# Redesigning a nanobody against a DUF222 protein

The target was a DUF222 domain-containing protein from Streptosporangiales.

Target sequence: MTYAELHALVEAADQNARRVVAQAALLLDLRGRQLSALRNTYPAWDIGHQGDPSGVLWWIAELRQPVTPELVAAGVSRMIRREDAIALAATLAWQTALLHTVRPVL

Starting nanobody, numbered sequentially along the chain: EVQLVESGGGLVQAGGSLRLSCAASGSLSSSFSTRWYRQAPGKQRELVASILSSGSTSYVDSVKGRFTISRDNAENTLYLQMNSLKPEDTAVYYCWDSPVDDPDAEYWGQGTQVTVSS

Predicted starting complex, target first:
């Protein structure tokens, strides 16, 4: 291996590392904007991320009010876990609609 | 399976401070959120504060700026620092936890009484 060949390998590795870092930064920025949007839209839920033991990152929403038997019977989930923000938003939309259908007994 | 034990409640004059502790028998770091709830006589149990595994915190409006939730993962303990206490803060305070790996499971402490006199 010549010095020129070694230098070219090092530069290619450096360029690939820079591309990976730049893409990671864009993904983290998108994730932060999606999280803020969900939190602002669905204040009845604690919304965030959590990794599982297998390394999968979940989008999680957990209902802030106590889950009553009436809410369970209506189909409201205490915790929602979805693979991405879009899937979580779709579930939050109809879960929140279920919350609005449950009223205190008069 | 997980036991939660609250302590630090008591009688305090308005404007005073208390620090509640919640000791857990299981790891709080495996939960998505851990929370303090409270229940005043004749009222429904309400969320007071929540802390997520990320460290993000949220509070009910009536306690914002006065209460601070925190968690010590090494000591497996949840805290609620309550400052500028008002008589309306009088309630039984409950620690709450729910493990991520069992979304149907939730654990409640037995509660600690906080009484704020005018």
């Amino acid at each position: 291996m010549t010095y020129a060949e070694l230098h070219a390998l090092v530069e290619a590795a450096d360029q690939n590392a820079r591309r990976v870092v730049a893409q990671a930064a864009l993904l983290l920025d998108l994730r932060g904007r999606q999280l803020s949007a969900l939190r602002n839209t669905y204040p009845a839920w604690d919304i965030g991320h959590q990794g599982d033991p297998s390394g999968v990152l979940w989008w999680i929403a957990e209902l802030r009010q106590p889950v009553t038997p009436e809410l369970v019977a209506a189909g409201v989930s205490r915790m929602i876990r979805r693979e991405d923000a879009i899937a979580l938003a779709a579930t939050l939309a109809w879960q929140t609609a279920l919350l609005h259908t449950v009223r205190p007994v008069l | 399976e997980v036991q939660l034990v609250e302590s630090g409640g008591g009688l305090v004059q308005a404007g005073g401070s208390l620090r509640l502790s919640c000791a857990a028998s299981g790891s709080l770091s495996s939960s998505f959120s851990t929370r303090w709830y409270r229940q005043a006589p004749g009222k429904q149990r309400e969320l007071v504060a929540s802390i997520l595994s990320s460290g993000s915190t949220s509070y009910v409006d009536s306690v914002k700026g006065r209460f601070t939730i925190s968690r010590d993962n090494a000591e497996n303990t949840l805290y609620l620092q309550m400052n500028s206490l008002k008589p309306e803060d009088t309630a039984v305070y409950y620690c709450w936890d729910s493990p991520v790996d069992d979304p149907d499971a939730e654990y409640w402490g037995q509660g600690t009484q906080v009484t704020v006199s005018s």

Every structure here was modelled, and every binding outcome was predicted from those models rather than measured.

## Round 1

S31T+L52Y+S58N altered the binder's CDR1 and CDR2 loops. S31 had grazed target Q50, L52 had rested against target D46, and S58 had hydrogen-bonded to target R64. Together the changes sharply impaired predicted binding. No reliable pose emerged to show which was responsible, and the starting design remained the incumbent.

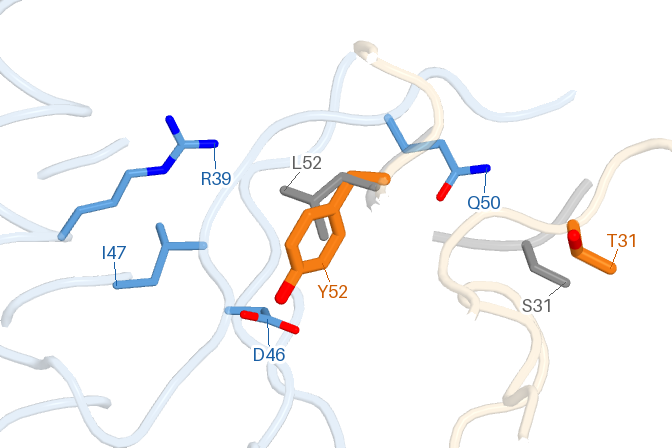
L52Y and S31T overlaid on the starting pose, with old side chains in gray, new ones in orange, and target R39, D46, I47 and Q50 in blue. Throughout, dashed lines are the polar contacts of just the one model drawn; the discussion ignores those that don't recur across predictions.

## Round 2

S31L+S50Y+P103V+D104Y extended into CDR3. S31 had brushed target Q50, and S50 had hydrogen-bonded to target D46. P103's backbone had bonded to target R78, which D104 skimmed. Predicted affinity fell far below the incumbent's. The pose was uncertain, but a tyrosine may have been too large for the space S50 occupied.

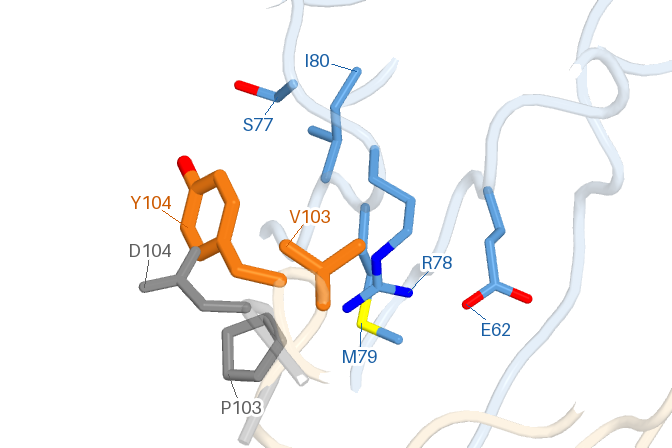
P103V and D104Y superimposed on the starting pose near target E62, R78 and M79.

## Round 3

In F32E+L52N+S56E+V100D, the first change replaced a ring spanning target strand residues D46, I47, G48, I60 and E62. L52 had touched target D46, S56 had grazed target R39, and V100 had met target Q50. The variant was expected to bind far less tightly and had no dependable pose. Trading that ring for a negative charge beside two target acids plausibly cost packing and added repulsion.

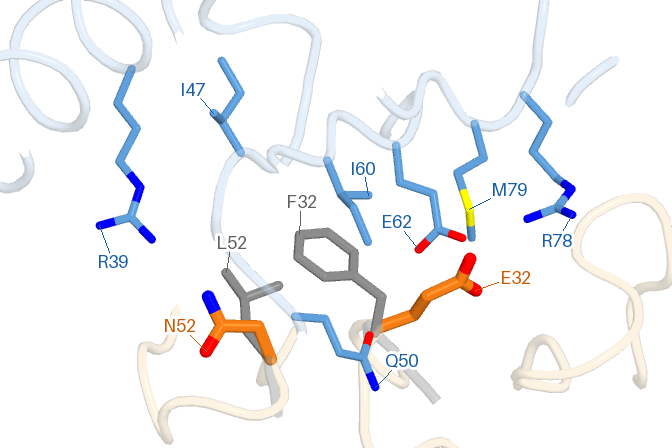
F32E and L52N placed on the starting pose beside target I47, Q50, I60 and E62.

## Round 4

S30E+F32L+Y59L+V100T swapped the same ring for a smaller hydrophobic group. V100 had leaned on target Q50, S30 had only brushed it, and Y59 had no regular partner. Carrying these changes, the binder was predicted to bind far worse. It could not be placed reliably, though leucine might cover the target's strands less fully than phenylalanine.

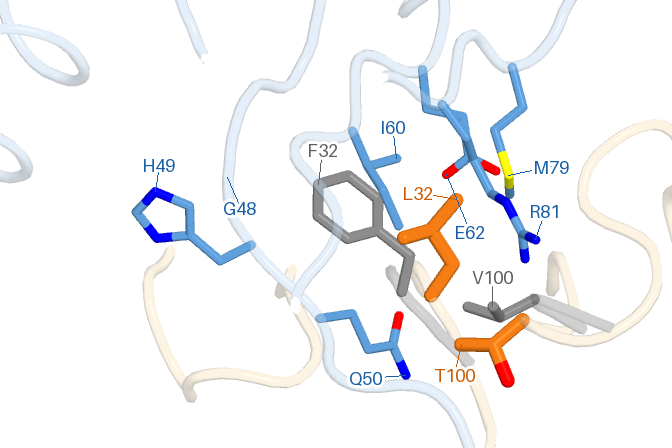
F32L and V100T overlaid on the starting pose with target Q50, I60, E62 and R81.

## Round 5

S31F+V100L+D102N enlarged two neighbors of target Q50, the peripheral S31 and the closely packed V100, and neutralized D102 at the fringe of target R78. The combination severely weakened computed binding. No trustworthy pose resulted, leaving crowding near target Q50 and weaker attraction to target R78 as possibilities.

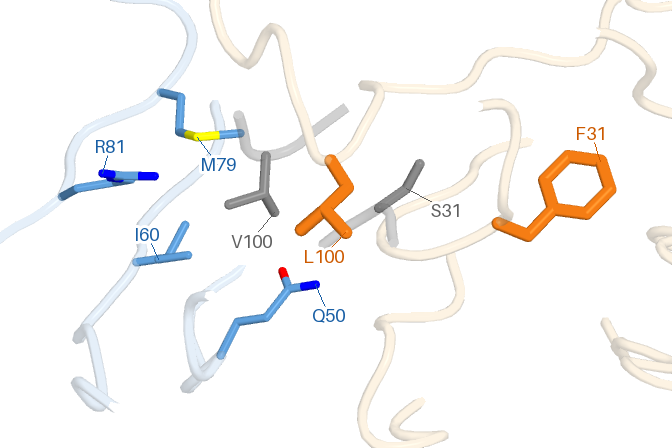
V100L and S31F set on the starting pose near target Q50, I60, M79 and R81.

## Round 6

F32L+L52Y+P103I+A105G touched all three binding loops. F32 had covered the target's strands, L52 had met target D46, and the backbones of P103 and A105 had bonded to target R78. The affinity prediction was a steep decline, with no convincing pose. Losing the F32 ring was again a suspect, although it was not tested alone.

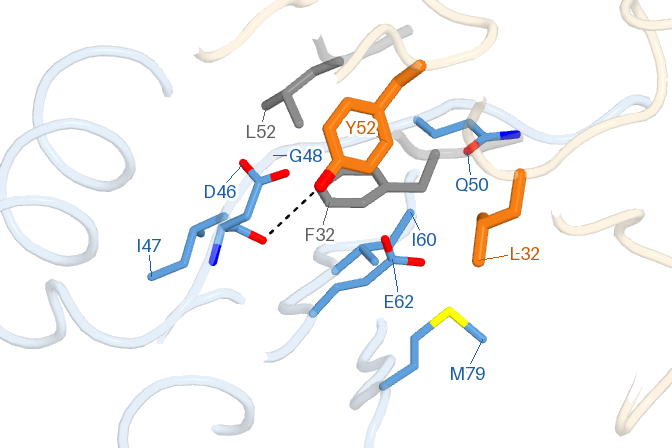
F32L and L52Y with target D46, I47, G48, I60 and E62.

## Round 7

F32V+R35G+Y59L+A105S shortened F32 and removed the R35 side chain, which had formed salt bridges with target D46 and E62 and hydrogen bonds to the target backbone at E62 and L63. Y59 had no steady contact, while A105's backbone had held target R78. This variant was expected to bind much less tightly. Its placement was unresolved, but glycine could supply none of arginine's charge pairing, a likely cost on this acidic patch.

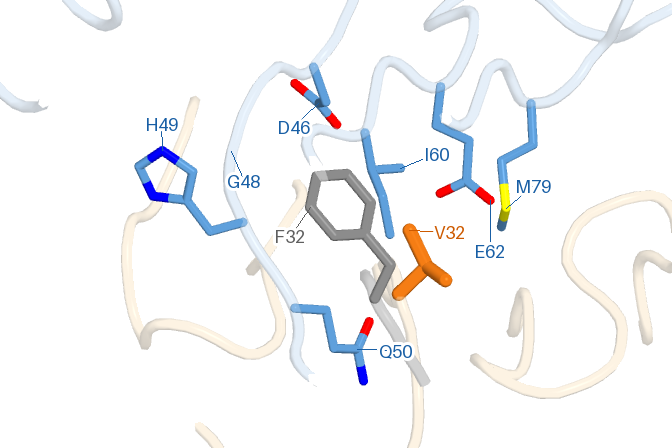
F32V superimposed on the starting pose among target D46, G48, I60 and E62.

## Round 8

F32L+S33I+S50G+V100T combined changes at the packing residues F32 and V100 with the removal of two hydroxyls. S33 had hydrogen-bonded to target E62, and S50 to target D46. With this set, the binder's modelled binding was far worse, and no pose was credible. Depriving both target acids of partners may have compounded the loss of hydrophobic contact.

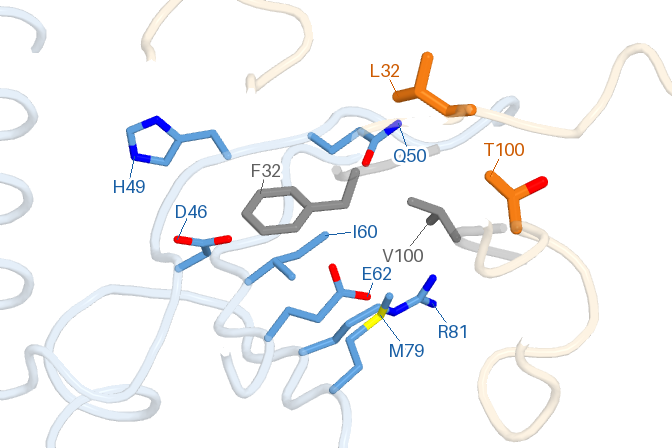
F32L and V100T laid over the starting pose beside target D46, Q50, I60 and E62.

## Round 9

S30D+S53G+S98L+D104A replaced S98, a hydrogen-bond partner of target R78. The other contacts had been faint: S30 with target Q50, S53 with target H49 and Q50, and D104 with target R78. The changes greatly impaired predicted binding, so the starting design still stood. Without a reliable pose, leucine's inability to replace the S98 hydroxyl was only a candidate explanation.

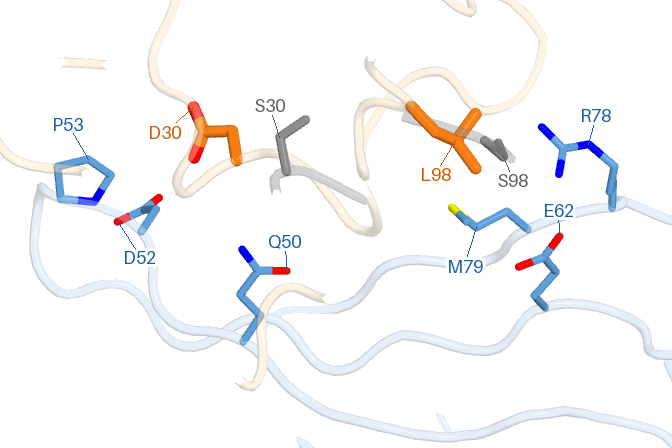
S98L and S30D with target Q50, D52, E62 and R78.

## Round 10

S30T+S54D+D101F+A105G changed two residues without steady partners, S54 in CDR2 and D101 in CDR3. S30 had skimmed target Q50, and A105's backbone had bonded to target R78. Predicted affinity showed a large improvement, and this variant became the incumbent.

F101 lay against target Q50, G51, D52, P53, W58 and R81. D54 formed a salt bridge with R39 on a target helix, T30's backbone bonded to target Q50, and G105 kept the backbone bond to target R78. Elsewhere, S56 gained a hydrogen bond to target R39, V100 reached target I60, and E106 paired with target R78, while R35 lost its salt bridge to target E62.

Replacing an unengaged acid with an aromatic ring probably buried more surface, and the new charge pairs may have helped, but no single change could claim the gain. A105G had also appeared in round 6, so that loss had not ruled it out.

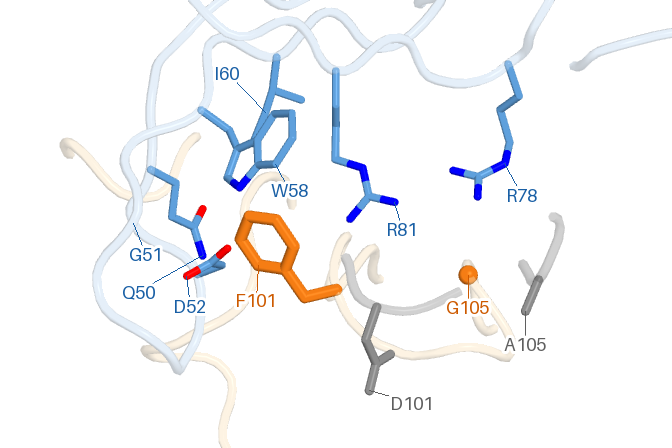
D101F and A105G with target Q50, G51, D52, W58, R78 and R81.

## Round 11

S50G+D54N+Y59L+G105S was built on the new incumbent. S50 had hydrogen-bonded to target D46, D54 had paired with target R39, and G105's backbone had held target R78. Y59 had no lasting contact. The variant was expected to bind far less tightly and was dropped.

G50, N54 and L59 made no steady contacts, and S56 lost its bond to target R39, although S105 preserved the backbone bond. The missing polar links from CDR2 seemed the likeliest cause.

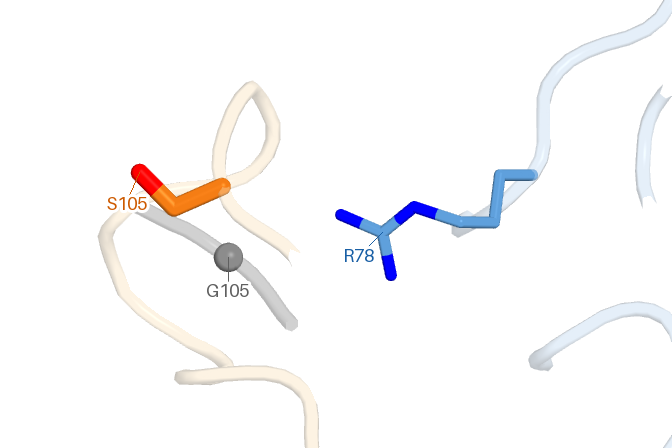
G105S beside target R78.

## Round 12

L52Y+G55D+D104A replaced the leucine resting on target D46 and two residues, G55 and D104, with no steady contact in the incumbent. Carrying these changes, the binder was predicted to bind better, and it took over as incumbent.

Y52 contacted target D46 and extended to R64 in a target loop, while D55 and A104 stayed unengaged. F32 added target M79, framework residue L47 met target P66, and S53's backbone bonded to target D46. In exchange, T30 lost its bond to target Q50, and R35 lost its salt bridge to target D46 and its bond to the target E62 backbone.

Tyrosine's longer reach plausibly helped, as aromatic rings sit well against arginine. Yet L52Y had also featured in the losses of rounds 1 and 6, so any benefit apparently depended on the surrounding sequence.

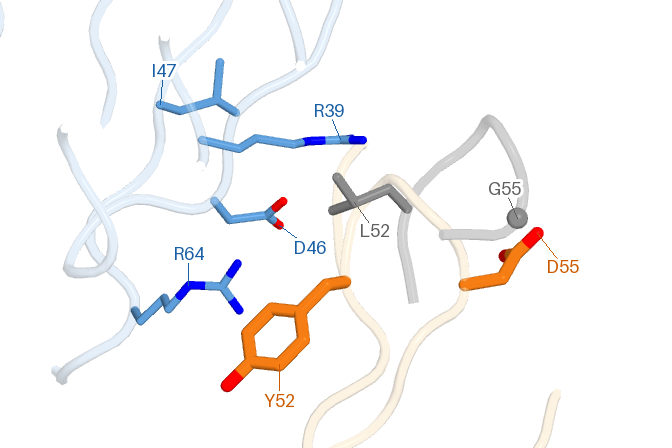
L52Y and G55D with target R39, D46, I47 and R64.

## Round 13

S33A+Y52D+G105Y altered S33, which had bonded to target E62, Y52, which had spanned target D46 and R64, and G105, the backbone partner of target R78. The set badly impaired modelled binding and yielded no dependable pose. An aspartate beside target D46 may have been repelled, while alanine could not replace the serine's hydrogen bond.

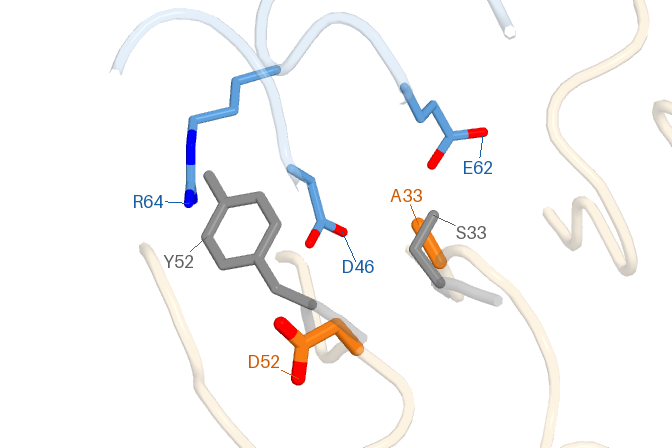
Y52D and S33A overlaid on the incumbent's pose with target D46, E62 and R64.

## Round 14

S33R+S98D+G105L put charges in place of two serines. Both had hydrogen-bonded to target E62, and S98 had also shared target R78 with G105's backbone. Computed affinity dropped far below the incumbent's. Although the geometry was uncertain, arginine may have been too bulky here despite its complementary charge, and aspartate may have repelled target E62.

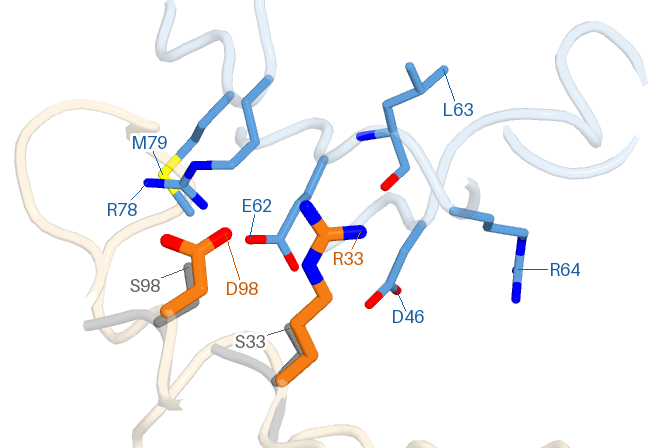
S33R and S98D placed on the incumbent's pose near target D46, E62 and R78.

## Round 15

T30N+F32I+R35W+D54Q centered on CDR1. F32 had covered the target's strands, and R35 had held target E62 by a salt bridge and the target L63 backbone by a hydrogen bond. T30 and D54 had only light contact with target Q50 and R39, respectively. The variant was expected to bind much less tightly and lacked a convincing pose. Losing both the flat ring and the positive charge was a plausible reason.

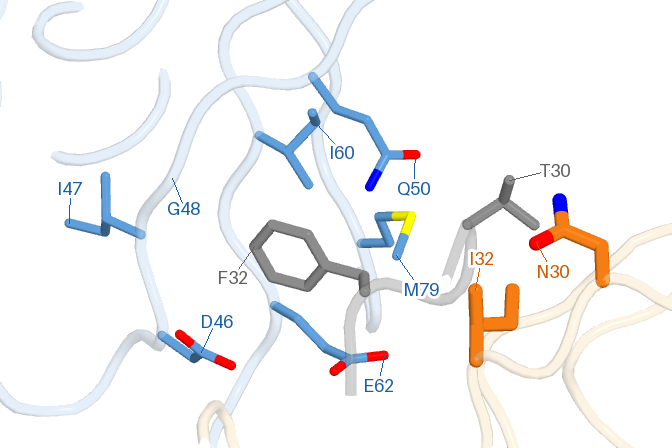
F32I and T30N superimposed on the incumbent's pose with target D46, Q50, I60 and E62.

## Round 16

R35I+W96G+F101Y+E106Q removed the charges pairing R35 with target E62 and E106 with target R78. W96 had also rested on target R78, and F101 on target Q50, G51, D52 and W58. With these changes, the binder was predicted to bind far worse. No pose was reliable, and the likely cost of losing those salt bridges and the tryptophan left F101Y's own effect unknown.

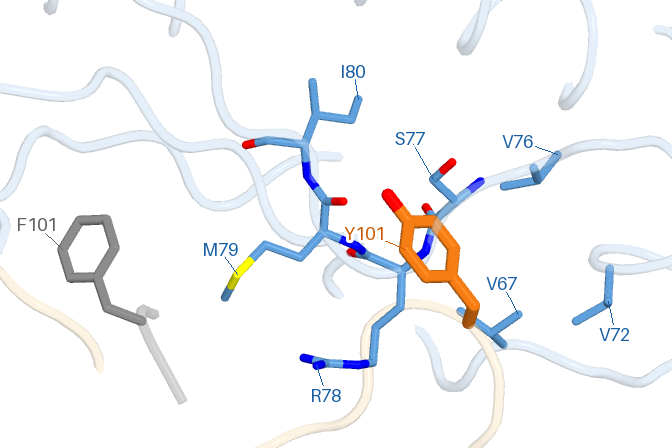
F101Y laid onto the incumbent's pose, with target S77, R78, M79 and I80 shown.

## Round 17

F32Y+V100Y+F101H+G105Y changed both phenylalanines lying on the target's strands, along with G105 beside target R78. V100 had nestled against target Q50, I60 and R81, bonding to the last through its backbone. The combination strongly reduced predicted binding. No clear pose explained why, though the new rings may have been too polar or, in tyrosine's case, too large.

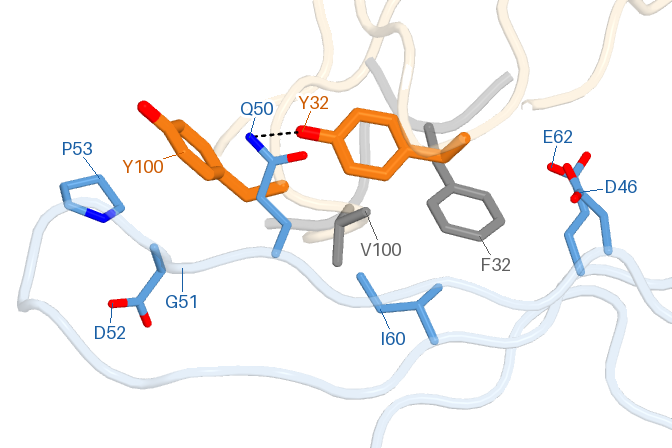
F32Y and V100Y with target D46, Q50, D52, I60 and E62.

## Round 18

F32M+Y52H+S98L+V100K replaced F32 on the target's strands, Y52 against target D46 and R64, S98 between target E62 and R78, and V100 beside target I60 and R81. The affinity forecast was a large decline, and the incumbent stayed. The pose was unresolved, but lysine seemed poorly suited to a site flanked by isoleucine and arginine, and the other changes may have cost packing and hydrogen bonds.

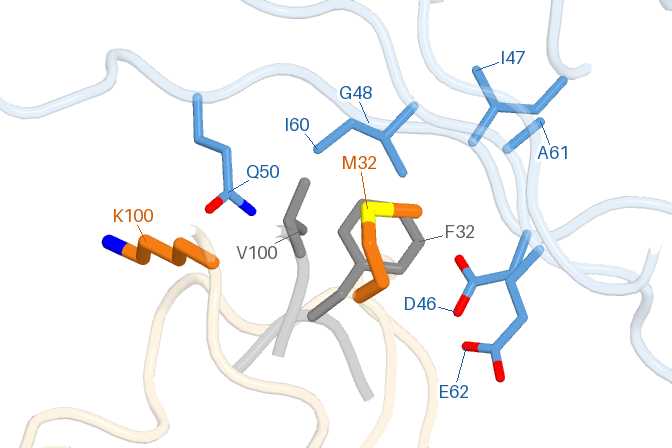
F32M and V100K with target D46, G48, Q50, I60 and E62.

## The best design

The round 12 design finished on top, carrying S30T+L52Y+S54D+G55D+D101F+D104A+A105G. It was predicted to bind far better than the start, with a confidently modelled interface.

Final sequence: EVQLVESGGGLVQAGGSLRLSCAASGSLSTSFSTRWYRQAPGKQRELVASIYSDDSTSYVDSVKGRFTISRDNAENTLYLQMNSLKPEDTAVYYCWDSPVFDPAGEYWGQGTQVTVSS

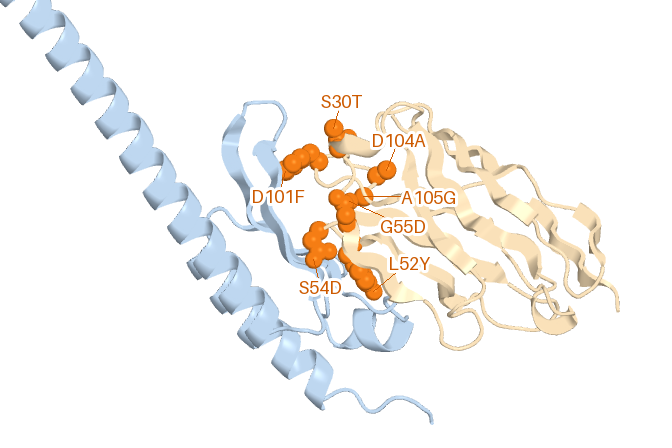
The final complex, with the target in pale blue, the binder in pale orange, and side chains that differ from the start as orange spheres.

## What this target wanted

The predictions favored hydrophobic cover over the target's strands: phenylalanine at binder position 32 near target I60, a compact valine at 100, and another phenylalanine at 101 against target W58. In the final sequence, tyrosine at binder position 52 extended that cover across target D46 and R64.

They also favored well-fitted partners for the target's charges. Binder R35, S33 and S98 served target E62, and binder S53 bonded to target D46. Target R78 was held by binder W96, S98, E106 and the G105 backbone. An acid at binder position 54 may have helped near target R39, though that contact was faint by the end.

The predictions disfavored variants that replaced binder F32, R35 or V100, or gave up the small hydroxyl side chains at 33, 50 and 98. Because those changes always came with others, the warning applied to the combinations more firmly than to any one substitution.